Mutating a minibinder against Symbiodinium BMH1

The target is the BMH1 protein from Symbiodinium.

Target sequence: MTEMDGIIREHEVYFATLAEQAERYDEMAEHMRAAALFEQELDAEERNLLAVAFKQAVGQRRVAWRIVCAAEQEEQAKGNHMTTASARGYRKKASFLSPRGS

Starting binder sequence: SDLYEDEFEFLREDLKEYLELFVKSSGGSASKKEFKRIKSNFKKKFESSPSPEERYDAFDRFMDDFEKVLANADAAASAADDADADEAA

Predicted starting complex, target first:
């Protein structure tokens, strides 16, 4: 298991680098979080990967929020309160590091 | 009530877990002090920010400060290794 843990950890870090190249930063963050939970500490490069993943994932959420906010403002100006609430609900799918609802 | 509150609560929990992972992976006590300082600054700014834009600004500021703390910690580690090698020689 300890030797297998090292192999799994290396795969998580490698998958994080692939996710970075694909600009899938939520997945990149999940892979680096999984790697960080092993007993072997992250080295400087691996810590940088985790930092990049978190920064980029939050940035993507900010952009998405601005888009949905513009849509909300348009629907609110029209008096469409149901679609305004629906647009707000859509954003809640965005958390990448915490279990939703618990 | 603003539905965005739930989203920001999730992001705050993500940040907390993220910092715990970095503290676990950091060896230097100076780095730990710096992380505590920027976490405190983030908390103050976030809790005093009524709009989503200001709250995202708090995350951006935190990430800028964090990158500086991380770079300083890595540079200090490299300098210490070189100094130890020079003294051993």

Nothing here is measured: the structures are predicted, and every outcome is inferred from them.

Y4->W, in the binder's N-terminal loop, ranks worse than the starting design. Both rings lie against target W65, so the bulkier tryptophan finds no new partner. The binder settles in a different position, and binder Y18 and K24 lose hydrogen bonds to the backbone of target A51 and F38. The larger ring may be hard to accommodate without disturbing distant contacts. The starting design remains the incumbent.

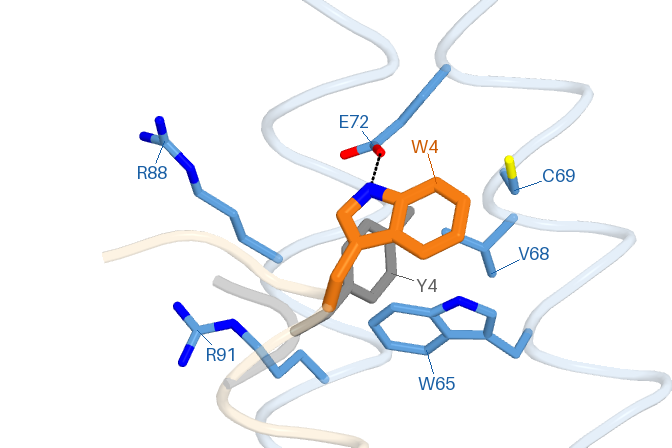
Y4->W near target W65, R88 and R91, with the old side chain in gray, the new one in orange and target residues in blue. Only one of the repeated predictions is pictured each time, with dashes for its possible hydrogen bonds; some don't hold up in repeat predictions, and the text doesn't count them.

With Y56->E in binder helix 3, the variant ranks worse and is dropped. The tyrosine rests against target R61, R62 and W65, where a ring can cover both the indole and the long arginine side chains. Glutamate exchanges this for a salt bridge to target R66. The binder moves, and its E53 loses a salt bridge to target R62. Even among arginines, an added charge seems a poor substitute for broad aromatic contact.

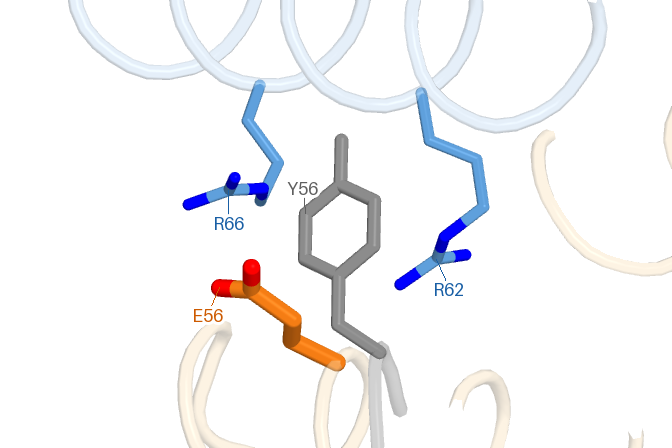
Y56->E with target R62 and R66, the old binder superimposed on the new pose.

K24->R in binder helix 1 also ranks below the incumbent. Lysine donates hydrogen bonds to the backbone of target A36 and F38, while arginine only grazes that stretch. The charge is the same, so the likely difference is geometry: the flat guanidinium group does not reproduce the bonds of the compact amine. Lysine stays.

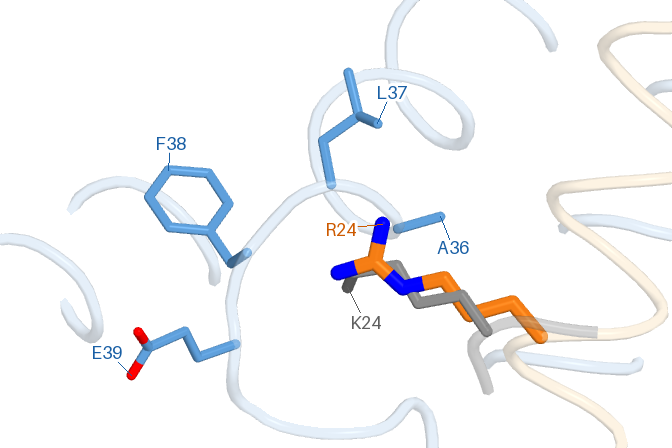
K24->R beside target A36, L37 and F38.

The loop mutation E7->Q ranks worse. Glutamate lies along target R91 and forms a salt bridge with it. Glutamine, similar in size but neutral, instead touches and hydrogen bonds to target W65. The new bond apparently does not make up for the lost charge pair, and the incumbent keeps E7.

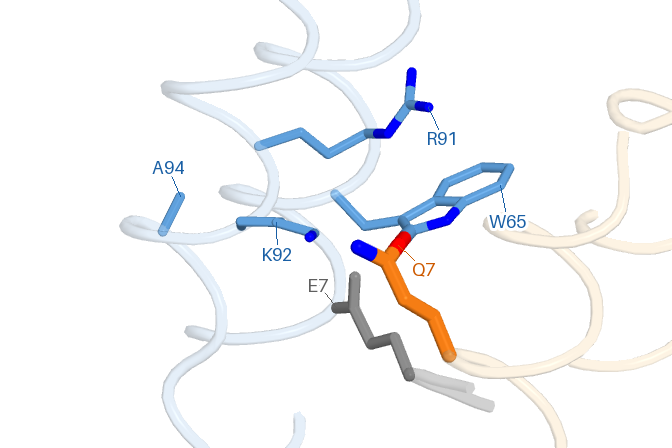
E7->Q with target W65, R91 and K92.

F22->I in helix 1 leaves the ranking about where it was. Phenylalanine spans target R47, L50 and A51, whereas the shorter, branched isoleucine reaches only L50. Losing that coverage costs little, which suggests that the position does not need an aromatic ring. With no gain, the mutation is not adopted.

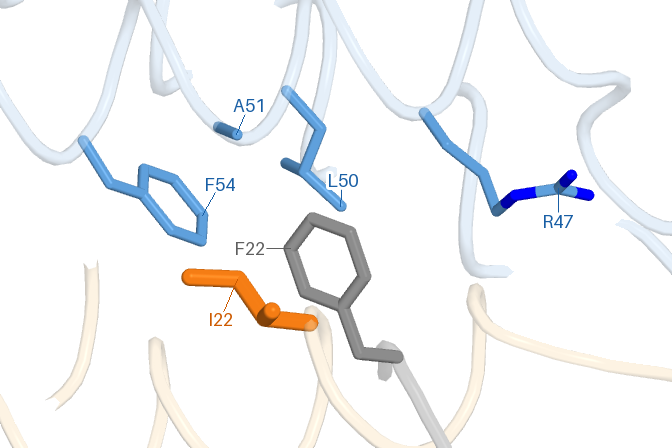
F22->I facing target R47, L50, A51 and F54.

L15->N, also in helix 1, ranks about level with the incumbent. Leucine touches target F54, and the polar asparagine has no lasting partner on the target. Meanwhile binder F10 and L11 pick up contacts with target R61 and V58. Either the leucine contributes little or these neighbors compensate for it. The incumbent is unchanged.

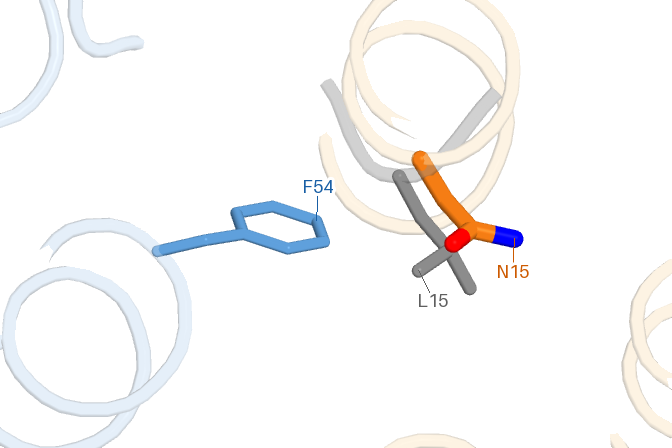
L15->N near target F54.

For F10->Y in helix 1, the ranking is worse. Phenylalanine sits against target S95, but tyrosine holds no consistent contact, and binder Y18 loses its bond to the target A51 backbone. The added hydroxyl may favor a more solvent-exposed position for the ring. F10 is retained.

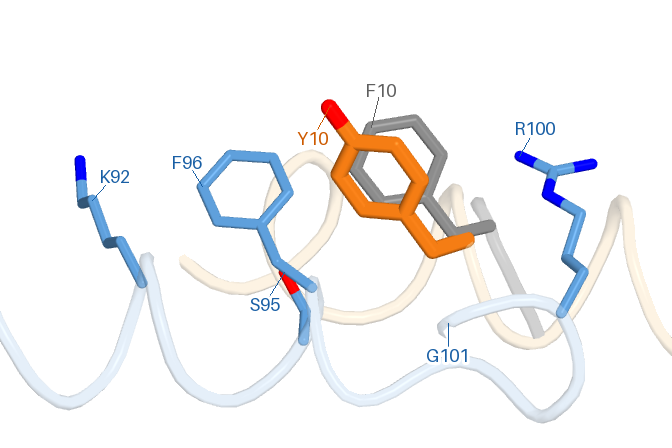
F10->Y near target K92, S95 and F96.

Y18->L in helix 1 ranks better. Tyrosine contacts target L50, A51 and F54 and hydrogen bonds to the A51 backbone. Leucine gives up A51 but keeps L50 and F54, both natural partners for an aliphatic side chain. Further along the helix, binder L11 now meets target V58, and binder D14 gains a contact with target F54 and a salt bridge to target R61. Some contacts go, including that of binder L15 with target F54. The smaller residue plausibly lets the helix seat more favorably, outweighing the lost hydrogen bond. This variant becomes the incumbent.

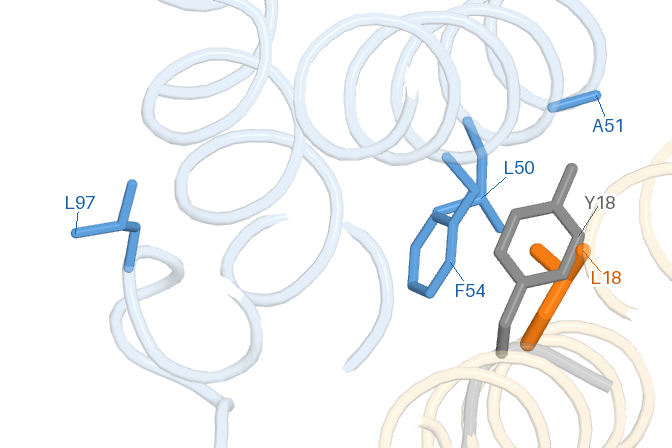
Y18->L against target L50, A51 and F54.

F8->L, in the N-terminal loop, ranks far worse than the new incumbent and is discarded. Here F8 lies against target W65, and leucine fails to hold that contact. Binder Y4 and E7 come up against W65 instead, without rescuing the variant. Hydrophobicity alone appears insufficient at this position, where the reach and flat face of a ring suit the tryptophan.

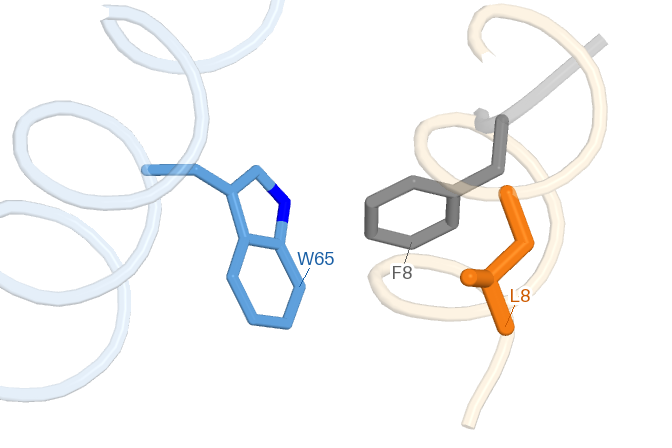
F8->L near target W65.

With E13->N in helix 1, the variant ranks better. Glutamate only brushes S102 at the end of the target chain, and asparagine makes no persistent contact. Elsewhere, binder K24 gains a hydrogen bond to the backbone of target F38. Removing a charge from an acidic stretch of the binder might ease internal repulsion, but the local contacts do not explain the gain. The incumbent now carries Y18->L/E13->N.

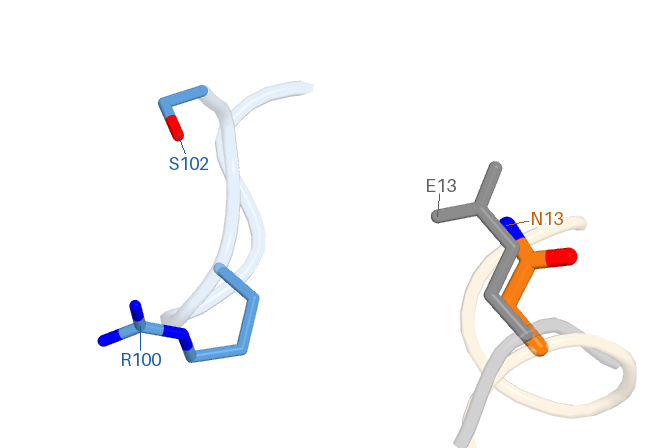
E13->N near target R100 and S102.

D74->N in helix 3 ranks far below the incumbent. Aspartate forms a salt bridge with target R47. Asparagine has nearly the same shape but no charge, and it instead touches target A44 and hydrogen bonds to target N48. At the other end of the interface, binder E7 loses its salt bridge to target R91. The charge at position 74 probably helps hold the whole binder in place, and D74 stays.

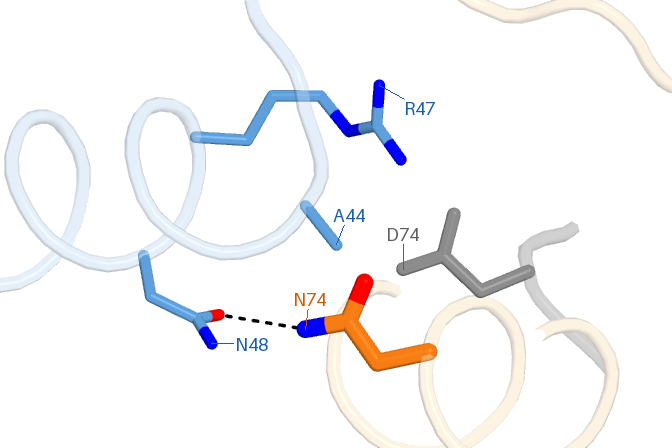
D74->N with target A44, R47 and N48.

F22->M in helix 1 ranks better. In this background the phenylalanine touches only target R47, while methionine reaches both R47 and L50. Its long, flexible chain seems able to span partners that isoleucine could not, though isoleucine was tried with Y18 still present. The gain comes despite binder K24 losing its hydrogen bonds to the backbone of target L37 and F38, so those bonds look dispensable here. The incumbent becomes Y18->L/E13->N/F22->M.

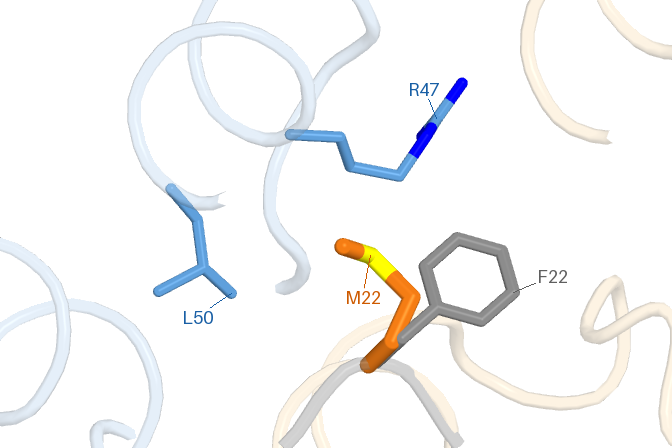
F22->M against target R47 and L50.

Y56->D in helix 3 ranks far worse. The tyrosine now covers target V58 and R62. Aspartate forms salt bridges with target R62 and R66, plus a backbone hydrogen bond involving R62, but binder E53 loses its own bridges to those same arginines. As with glutamate, the new acid appears to compete with an existing one while sacrificing the ring's packing. The incumbent keeps Y56.

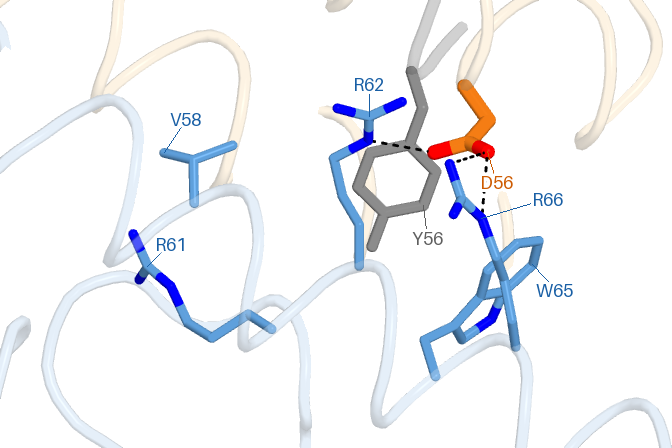
Y56->D among target V58, R61, R62, W65 and R66.

The helix 3 mutation M63->W ranks far worse as well. Methionine fits against target A51 and K55, and tryptophan keeps only K55. The binder is displaced: its L3 finds new partners, but its E7, D14 and S25 lose their interactions with target R91, F54 and A36, respectively. A rigid indole is probably too bulky for this spot against the target helix, so methionine stays.

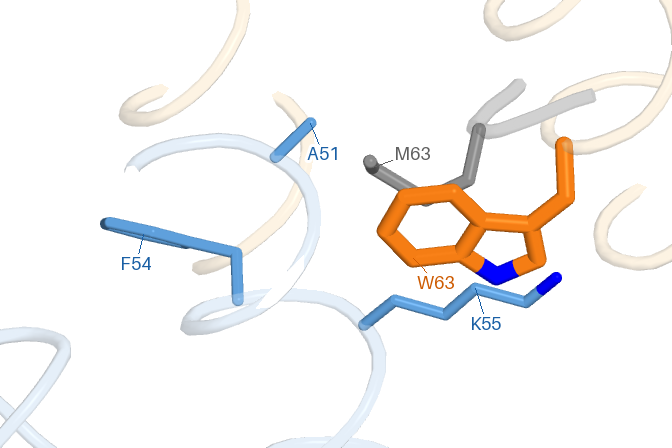
M63->W beside target A51, F54 and K55.

For R55->L in binder helix 3, the ranking falls far below the incumbent's, and the mutation is dropped. Neither side chain stays in contact with the target. Even so, binder D14 and E17 come away from target F54, and binder L21 from target L50, while binder K24 regains backbone hydrogen bonds. The arginine may support the binder's own fold, but the interface contacts offer no direct explanation.

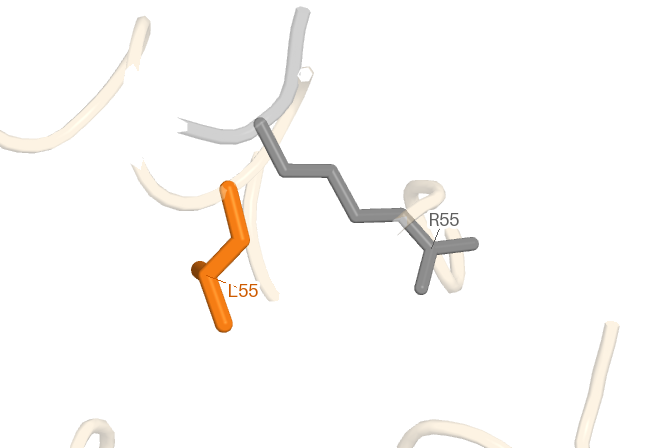
R55->L, with no target residue close enough to be drawn.

S25->V in helix 1 ranks far worse. Serine nestles against target A36 and L42, and its backbone hydrogen bonds to that of L42, in a target loop. Valine touches target L42 and R47, but the A36 contact and the backbone bond are gone. Its branched side chain likely prevents the close approach that this bond needs. S25 is retained.

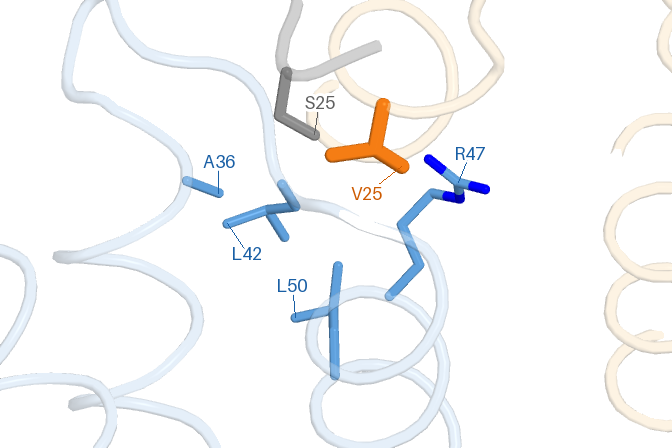
S25->V with target A36, L42 and R47.

A77->E in helix 3 makes no real difference to the ranking. Alanine has no regular contact with the target, and glutamate just skims target R47 without forming a salt bridge. That arginine already pairs with binder D74, so another acid at the margin may have little to add. The incumbent stands.

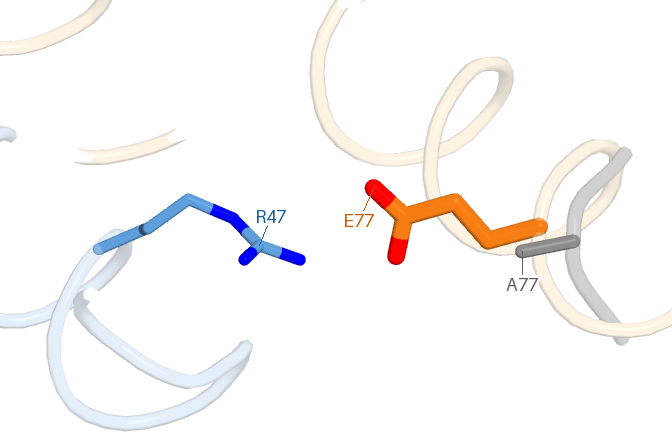
A77->E near target R47, the old binder superimposed on the new pose.

E7->Q, now tried in the Y18->L/E13->N/F22->M background, ranks worse. The loop glutamate forms a salt bridge with target R91 and touches target S95, whereas glutamine only leans on target K92. Glutamine finds different partners in the two backgrounds but loses the bridge in both, which points to the negative charge as the useful feature. E7 stays.

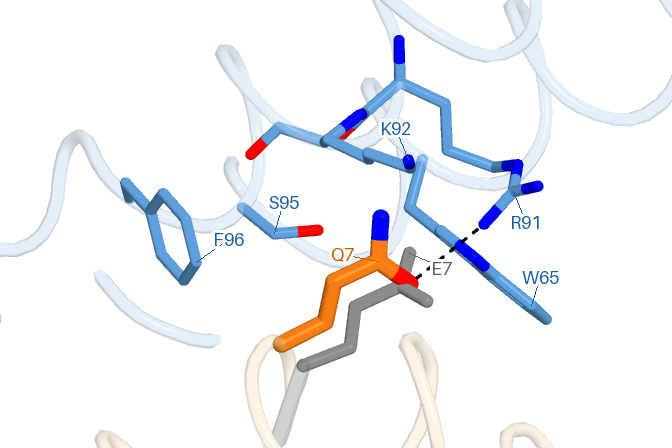
E7->Q with target R91, K92 and S95.

The best design overall is Y18->L/E13->N/F22->M. It ranks far better than the starting design, and its interface is predicted with confidence.

Final binder sequence: SDLYEDEFEFLRNDLKELLELMVKSSGGSASKKEFKRIKSNFKKKFESSPSPEERYDAFDRFMDDFEKVLANADAAASAADDADADEAA

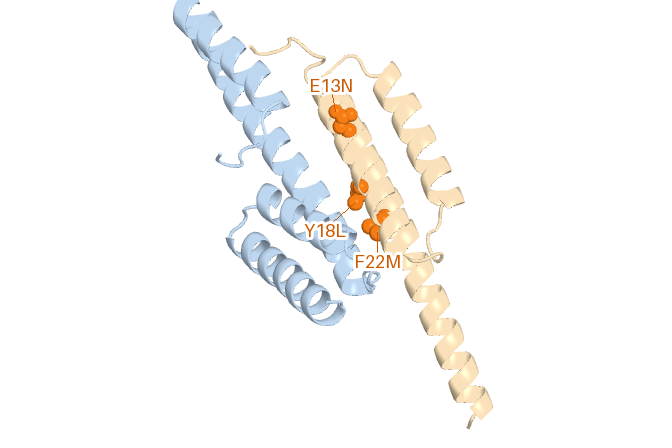
The final complex, with the target in pale blue, the binder in pale orange and the side chains that differ from the start as orange spheres.

Against this target, the predictions favor a well-fitted hydrophobic core flanked by acids. Binder L18, L21 and M22 share the surface formed by target R47, L50 and F54, with leucine preferred over tyrosine at 18 and flexible methionine over phenylalanine at 22. Binder M63 fits target A51 and K55 better than tryptophan does. Aromatic rings are favored at binder F8, against target W65, and Y56, against target V58 and R62, and phenylalanine is preferred to tyrosine at 10. Position 25 appears to need a small residue such as serine, allowing backbone pairing with target L42.

Around that core, the predictions favor keeping the charges of binder E7 and D74, which pair with target R91 and R47. The final model also pairs binder D14 with target R61, binder E17 with target R33, binder E53, D57 and D60 with target R62, and binder D64 and E67 with target K55, though no variant tests these acids individually.

The changes to avoid, by these predictions, are extra bulk at binder positions 4, 25 and 63, arginine at 24, neutral amides at 7 and 74, and acids in place of the ring at 56, however basic its surroundings. Residues with little or no target contact also deserve care, since the predictions favor asparagine over glutamate at binder position 13 and strongly favor arginine over leucine at binder position 55.